User: The target is a DUF4358 domain-containing protein from Bacillota: MIRLKKSRIKKFMAGTLATILIAGALSGCSTKSKETKNVSVKEISKKVVESIDTSNMKKEDGNKLEKLYGIKPEDVEEFTVYSPKSNLKADEIAIIKAKDSNDVDKIKEKIEERIKKQESSFKDYLPDEYFLIEKHVLKTNGNYIFLAISKDAEKAENAFDESIK

The starting minibinder is: SEEAEEALLLIAMELGVEPDEMFLEAARRALARLEKKGEKEGISEEEIARRAREIYLRLFRIGYPEPFEEAYQ

Predicted structure:
């Protein structure tokens, strides 16, 4: 009984996330793809980081992009990743610009795999952090992919949206 | 319990790490949740101690992954 509830809840959450992604992708494709904006990820991340409290986070390099997401830095145009200074915190910010619109879904899938790994690791052991992972924001706009796991994920999302207008 | 606290210390020694305050707080909270559940379900102190060790191993794997893999690979 408990195994079935956990399994169905986990699969349902993954299915719900996939449904949200599909709806977001359709909306983004019809609207945002017309704007061909070329804002640097460096500038976007500056505004995102300024919108929230990142005093307990650190900026990561390309080795961490690959370690965390399985994404080689040479396979993206630009990226910024922030992770927490403590491994016991689930806070995470990732902003990735794909080189090609065909790569966006693949990058998003790799981020979803990261999220699932984090959920599995934290569930039942670090419940407050698990709660933050469940409430993550993952969205795409054109060639940009944005992830926020934070109590302030909505503020970070708003900063991301404003930065690429 | 004393057995649970001893288990945490022994794992830290095996890994060669000194857990920081954030780790110790997370471990304390996880133990408190386990003990509350054990009291409610009538789980023995011996079984609580065994489950506490399993929780601590997971927390050390999360918090200190490199030492953990070196020691328990």
């Amino acid at each position: 009984m408990i195994r079935l509830k956990k399994s169905r809840i986990k699969k349902f959450m993954a299915g719900t996330l996939a449904t949200i992604l599909i709806a977001g992708a359709l909306s983004g494709c019809s609207t945002k793809s017309k704007e061909t904006k070329n804002v640097s990820v460096k500038e976007i991340s500056k505004k995102v980081v300024e919108s929230i409290d990142t005093s307990n986070m650190k900026k990561e390099d390309g080795n961490k992009l690959e370690k965390l997401y399985g994404i080689k830095p040479e396979d993206v145009e630009e990226f910024t990743v922030y992770s927490p200074k403590s491994n016991l915190k689930a806070d995470e910010i990732a902003i990735i610009k794909a080189k090609d619109s065909n790569d966006v879904d693949k990058i998003k899938e790799k981020i979803e795999e990261r999220i699932k790994k984090q959920e599995s690791s934290f569930k039942d052991y670090l419940p407050d952090e698990y709660f933050l992972i469940e409430k993550h924001v993952l969205k795409t706009n054109g060639n940009y992919i944005f992830l926020a796991i934070s109590k302030d994920a909505e503020k970070a999302e708003n900063a991301f949206d404003e930065s690429i207008k | 319990s004393e057995e649970a606290e001893e288990a945490l210390l022994l794992i830290a020694m095996e890994l060669g790490v000194e857990p920081d305050e954030m780790f110790l707080e997370a471990a304390r909270r996880a133990l408190a949740r386990l003990e509350k559940k054990g009291e409610k379900e009538g789980i023995s102190e011996e079984e609580i101690a065994r489950r506490a060790r399993e929780i601590y191993l997971r927390l050390f794997r999360i918090g200190y992954p490199e030492p953990f893999e070196e020691a328990y690979q």

Expert: All structures and binding effects discussed here are computed predictions, not experimental findings.

User: Would isoleucine in place of the binder's Phe23 make binding worse or better?

Expert: Far worse, by prediction, so the starting design remains the reference, the best so far. Either side chain rests against target Leu88 from helix 2, but the binder shifts, and its Met22, Leu59 and Ile62 lose target contacts while new ones form elsewhere. The shorter, branched side chain may seat the helix differently from a flat ring.

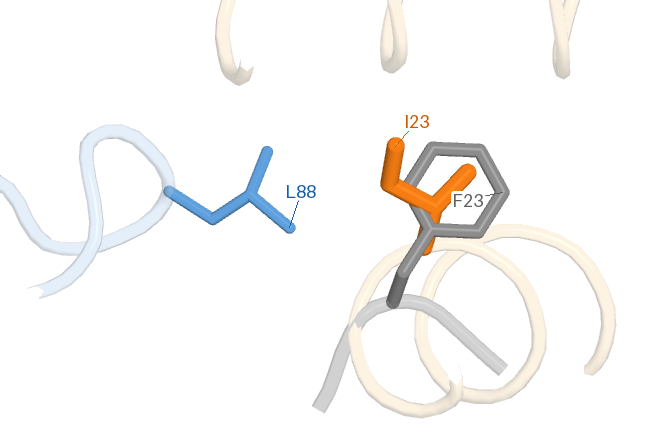
Isoleucine (orange) in place of Phe23 (gray) by target Leu88 (blue), with the old binder laid onto the new pose. Here and below, any dashes link polar atoms that lie close in one sampled model; only those that persist from model to model count as bonds in the text.

User: Does a variant with glutamine in place of Arg33 and aspartate in place of Glu66 bind more tightly than the reference?

Expert: No, predicted binding is far weaker. In the reference, Arg33 on helix 2 hydrogen-bonds to the backbone of target Tyr125 and lies against target Pro127, while Glu66 on helix 4 only grazes target Lys67. The variant has no reliable placement, and this pair alone cannot show which change is responsible.

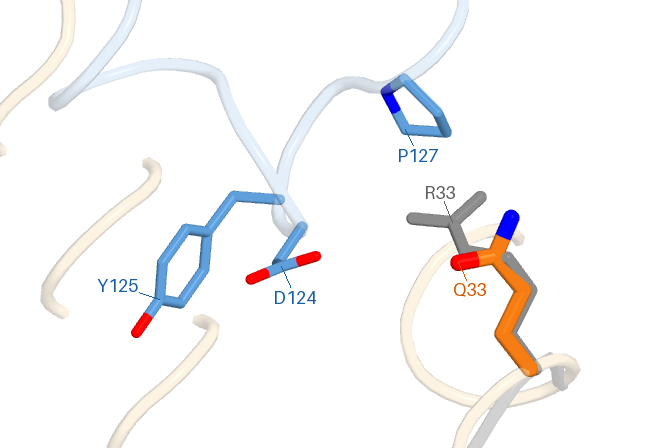
Glutamine in place of Arg33, laid onto the earlier pose near target Asp124, Tyr125 and Pro127.

User: How would you describe the impact of valine in place of Ile55?

Expert: Negligible, the predictions suggest, and the reference stays. This helix 3 residue meets target Tyr125 either way, so isoleucine's extra carbon seems dispensable.

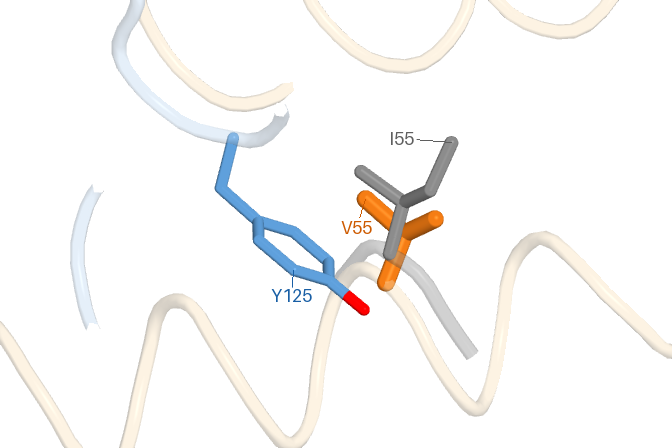
Valine in place of Ile55, beside target Tyr125.

User: Would aspartate in place of Glu18, with phenylalanine in place of Ile55, help or hurt?

Expert: It is expected to hurt greatly. Glu18, in a binder loop, has no lasting target contact, whereas Ile55 touches target Tyr125. That makes position 55 the likelier cause, though the variant yields no dependable structure to inspect.

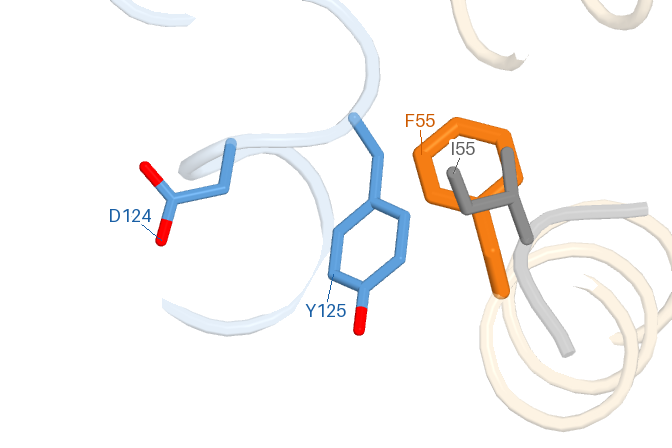
Phenylalanine in place of Ile55, near target Asp124 and Tyr125.

User: Does glutamine in place of Arg33, alone, tighten binding?

Expert: No, modelled binding is far weaker, with no convincing pose. Glutamine can donate hydrogen bonds, but it is shorter and uncharged, and may fail to reach the target's Tyr125 backbone and Pro127 as arginine does.

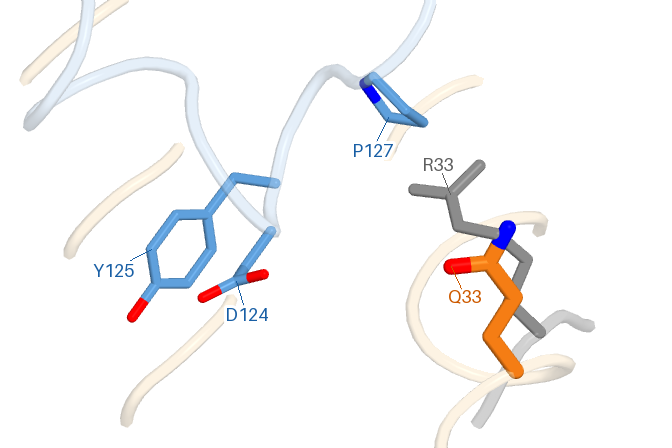
Glutamine in place of Arg33, near target Asp124, Tyr125 and Pro127.

User: What is the impact of phenylalanine in place of Ile55 by itself?

Expert: Strongly negative, by prediction. The ring still meets target Tyr125, but the binder moves and its Leu59 loses that tyrosine. Since valine is tolerated, excess bulk is a plausible cause.

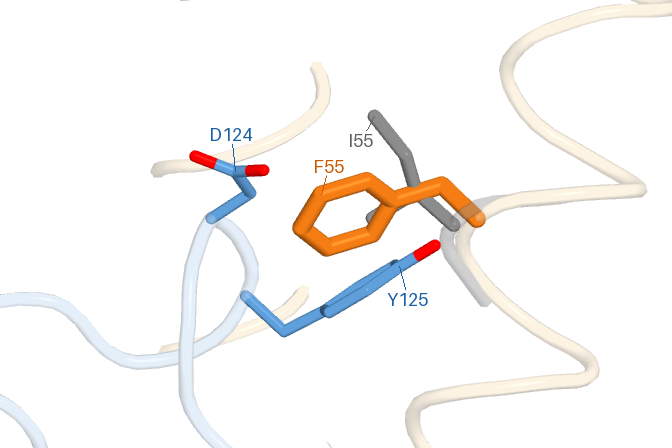
Phenylalanine in place of Ile55, with target Asp124 and Tyr125.

User: Would isoleucine in place of Met22 and phenylalanine in place of Arg58 make binding worse or better?

Expert: Worse, as modelled. Met22 on helix 2 spans target Ser86, Leu88 and Lys89, while isoleucine here keeps only Ser86. On helix 3, Phe58 retains arginine's contact with target Tyr125 and also lies against Ser121. The binder shifts, its Ile62 trading target Phe122 and Leu126 for Asn87. Neither change can be blamed separately.

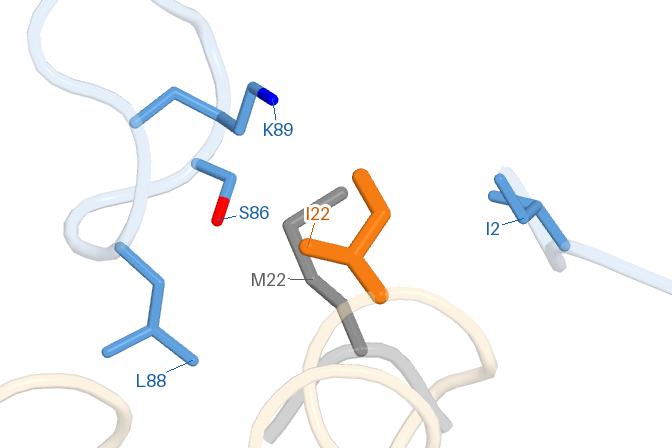
Isoleucine in place of Met22, near target Ser86, Leu88 and Lys89.

User: Does the variant with alanine in place of Gly63 bind more tightly?

Expert: Yes, it is predicted to, and it becomes the reference. This helix 3 position keeps its backbone hydrogen bond to target Asn87, and the new methyl group reaches target Leu88. As the pose adjusts, binder Glu66 gains a salt bridge with target Lys67, and binder Leu59 leaves target Tyr125. The added nonpolar contact and alanine's preference for helices may both contribute.

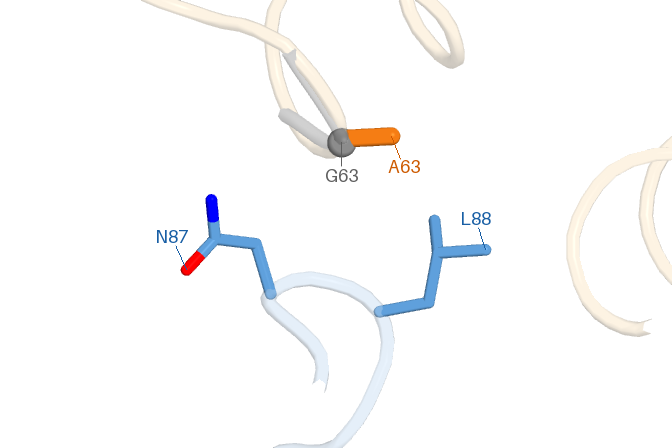
Alanine in place of Gly63, beside target Asn87 and Leu88.

User: How do aspartate in place of Met22 and methionine in place of Leu59 affect binding?

Expert: Very negatively, in the predictions, leaving no trustworthy pose. The reference sets Met22 against target Ser86, Leu88 and Lys89, and Leu59, on helix 3, against target Leu126. Burying a charge beside Leu88 could be costly, but the two effects are not separated.

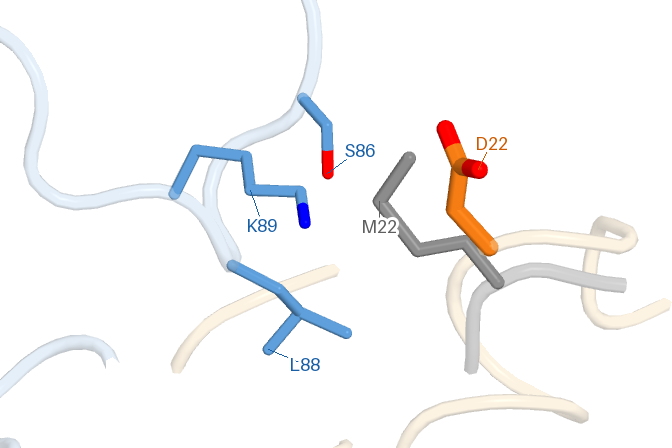
Aspartate in place of Met22, near target Ser86, Leu88 and Lys89.

User: Would arginine in place of Leu59 and methionine in place of Ala63 be worse or better?

Expert: Far worse for computed binding, and the binder cannot be placed with confidence. Its Leu59 and Ala63 normally touch target Leu126 and Leu88, respectively. A charge at a nonpolar contact, or crowding near the hydrogen bond to target Asn87, could explain it.

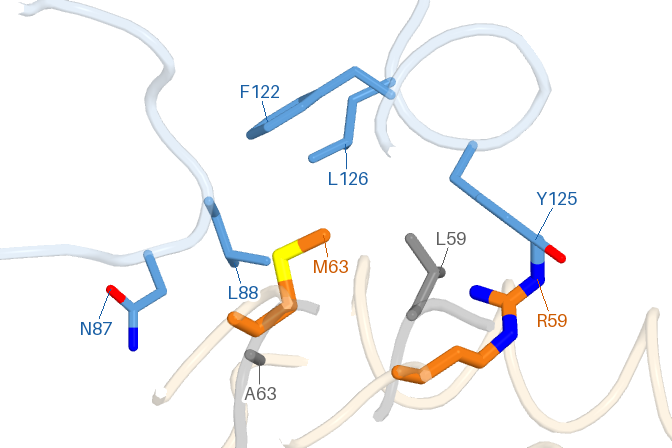
Arginine in place of Leu59 and methionine in place of Ala63, with target Asn87, Leu88, Phe122, Tyr125 and Leu126.

User: Does valine in place of Arg33 strengthen binding?

Expert: No, expected binding is far weaker, with no settled pose. Valine's side chain cannot hydrogen-bond to the target's Tyr125 backbone and is probably too short to cover Pro127 as arginine does.

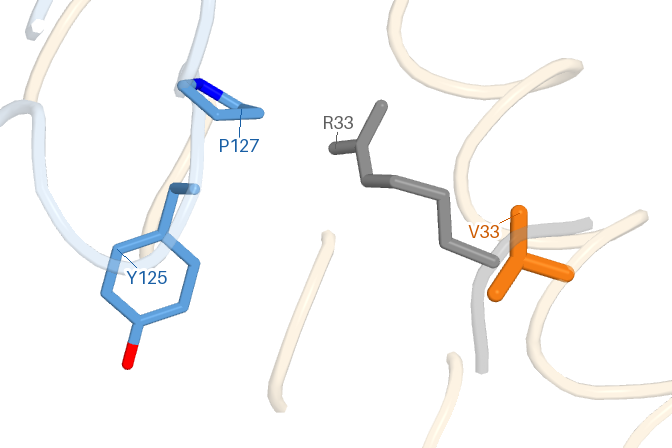
Valine in place of Arg33, near target Tyr125 and Pro127.

User: What impact does threonine in place of Ile62 have?

Expert: A large negative one, by prediction. From helix 3, Ile62 bridges target Leu88, Phe122 and Leu126, whereas threonine keeps only Leu88. The binder shifts, and its Arg58 swaps a hydrogen bond to the target's Ser121 backbone for one to Tyr125. A smaller, polar side chain seems poorly suited to this hydrophobic cluster.

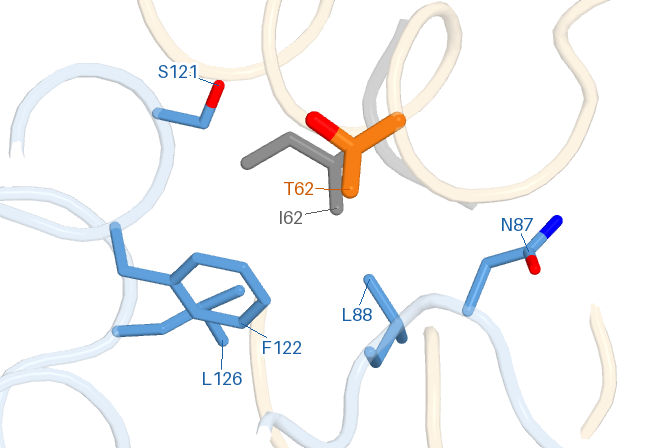
Threonine in place of Ile62, among target Leu88, Phe122 and Leu126.

User: Would asparagine in place of Ile62 weaken binding or improve it?

Expert: It is predicted to weaken it greatly, and no credible pose emerges. Its amide would face target Leu88, Phe122 and Leu126, probably giving up water without finding good hydrogen-bond partners.

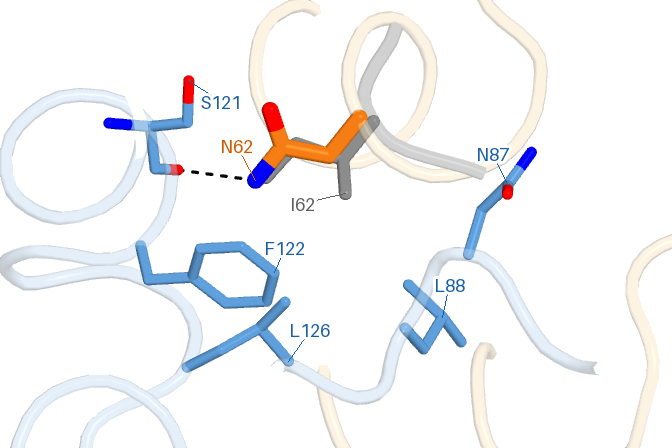
Asparagine in place of Ile62, among target Leu88, Phe122 and Leu126.

User: Does tyrosine in place of Phe23 give tighter binding?

Expert: No, computed binding is essentially unchanged, so the reference keeps phenylalanine. The pose moves and tyrosine only brushes target Leu88. Isoleucine keeps that contact yet fares far worse, so the contact alone does not explain these outcomes; ring shape may matter more.

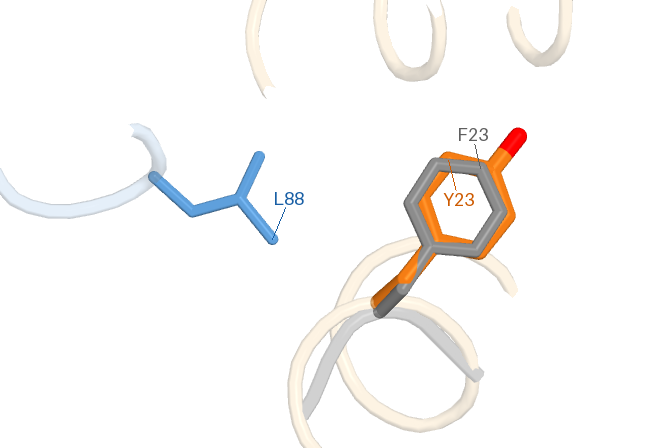
Tyrosine in place of Phe23 by target Leu88, with the old binder laid onto the new pose.

User: How would you describe the effect of lysine in place of Ile55 and tryptophan in place of Leu59?

Expert: Strongly negative, as modelled, with the binder's position unresolved. The original aliphatic side chains meet target Tyr125 and Leu126, respectively. The new charge, the much larger ring, or both may disrupt that fit.

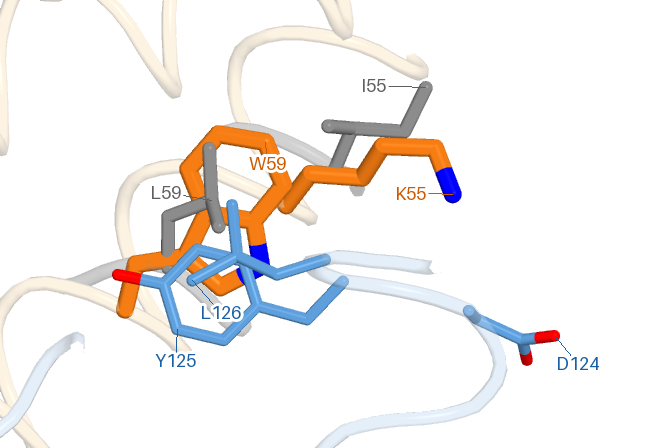
Lysine in place of Ile55 and tryptophan in place of Leu59, near target Asp124, Tyr125 and Leu126.

User: Would isoleucine in place of Met22 and valine in place of Arg58 make binding worse or better?

Expert: Better, by prediction, and both join Ala63 in the new reference. Ile22 keeps methionine's contacts with target Ser86, Leu88 and Lys89. Val58 gives up the hydrogen bond to the target's Ser121 backbone but stays against Tyr125. In the shifted pose, binder Arg29 gains a salt bridge with target Asp128, while binder Ile62 loses target Leu126. Neither change earns the credit alone. The earlier pairing of Ile22 with Phe58 hints that valine suits position 58 better, but that variant also lacks Ala63.

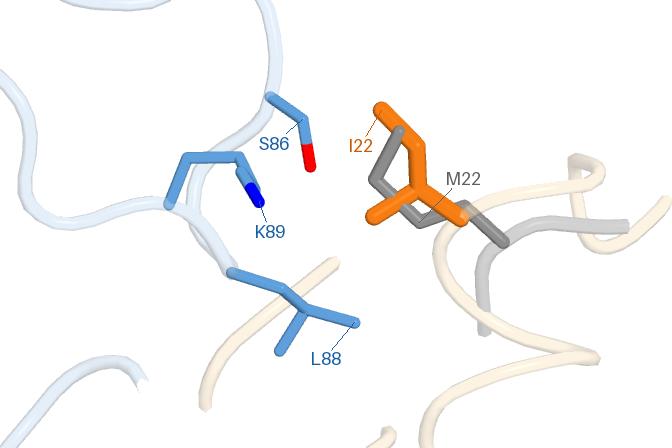
Isoleucine in place of Met22, beside target Ser86, Leu88 and Lys89.

User: Does the variant with serine in place of Ala63 bind more tightly?

Expert: No, predicted binding is weaker. Serine only skims target Asn87 and Leu88, and as the binder moves, its Ile62 takes over the backbone hydrogen bond to Asn87. A hydroxyl probably suits the target leucine less well than a plain methyl does.

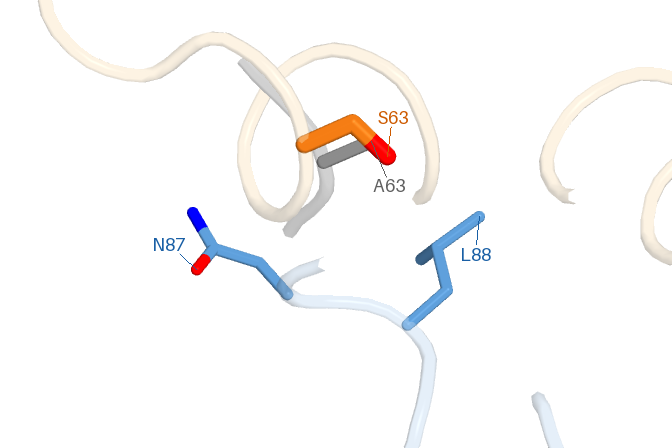
Serine in place of Ala63, beside target Asn87 and Leu88.

User: What is the impact of phenylalanine in place of Asp20 and isoleucine in place of Ala63?

Expert: Very negative, the predictions say, with no reliable complex. Asp20, in a binder loop, scarcely reaches target Ser86, while Ala63 sits against target Asn87 and Leu88. Crowding at position 63 would also fit the earlier methionine variant, though both come with a second change.

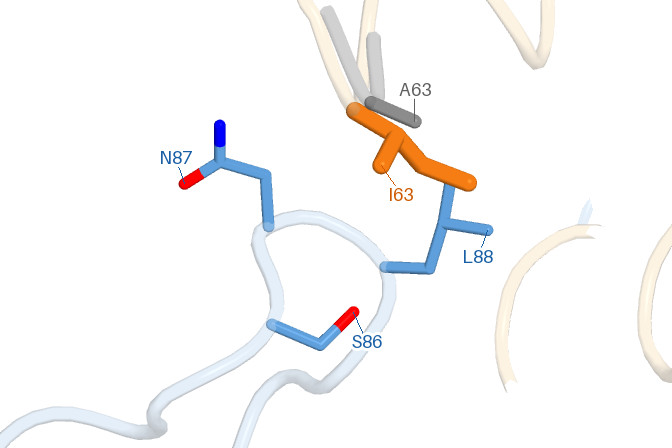
Isoleucine in place of Ala63, laid onto the earlier pose near target Ser86, Asn87 and Leu88.

User: Would tryptophan in place of Arg33 make binding worse or better?

Expert: Worse, as computed. The pose shifts, and tryptophan makes no consistent contact to replace arginine's hold on target Tyr125 and Pro127. Size alone apparently cannot substitute for a long, flexible hydrogen-bond donor.

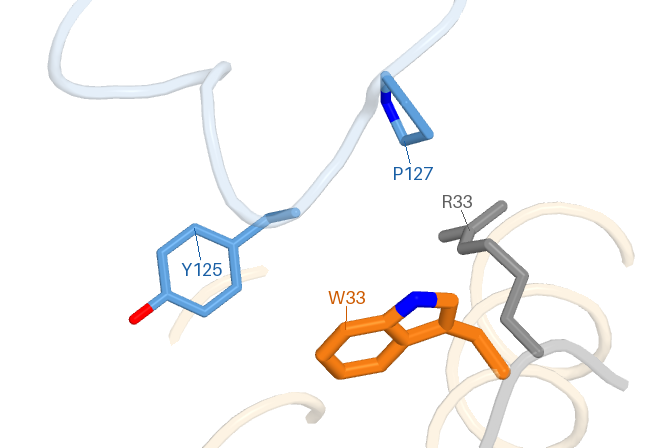
Tryptophan in place of Arg33, near target Tyr125 and Pro127.

User: Which design is best overall?

Expert: It has isoleucine in place of Met22, valine in place of Arg58 and alanine in place of Gly63. It is predicted to bind better than the starting design, with a confidently modelled interface.

Its sequence is: SEEAEEALLLIAMELGVEPDEIFLEAARRALARLEKKGEKEGISEEEIARRAREIYLVLFRIAYPEPFEEAYQ

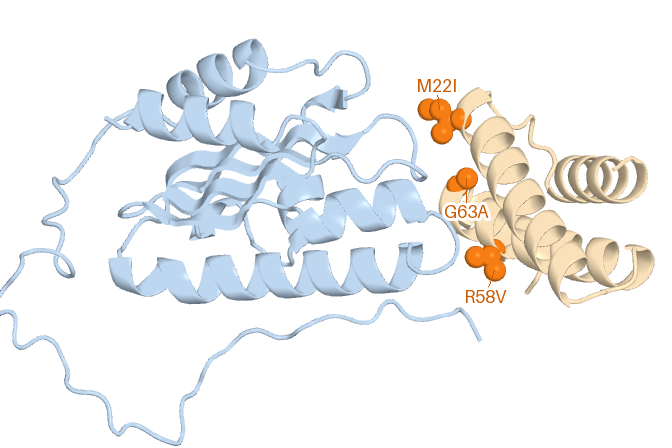
The whole final complex, with the target pale blue, the binder pale orange and side chains that differ from the start as orange spheres.

User: What does this target want from a binder?

Expert: The predictions favor a mostly nonpolar face on binder helices 2 and 3, covering the target loops around Leu88 and Tyr125. On helix 2, that means isoleucine or methionine at 22 against target Ser86, Leu88 and Lys89, and an aromatic ring at 23. Binder Arg33 holds the target's Tyr125 backbone and Pro127, and outperforms every replacement tried. Binder Arg29 pairs with target Asp128, though its contribution is untested.

On helix 3, they favor isoleucine or valine at 55, Val58 (alongside Ile22) against target Tyr125, and hydrophobic Ile62 against target Leu88. Small, nonpolar Ala63 touches that same leucine while its backbone bonds to target Asn87. Binder Leu59 against target Leu126 seems worth keeping, although it is never changed alone.

They argue against losing Arg33, isoleucine at 23, a bulky ring at 55 and polar side chains at 62 or 63. Less certainly, because the evidence comes from paired changes, they also disfavor large residues at 63 and charges at 22, 55 or 59.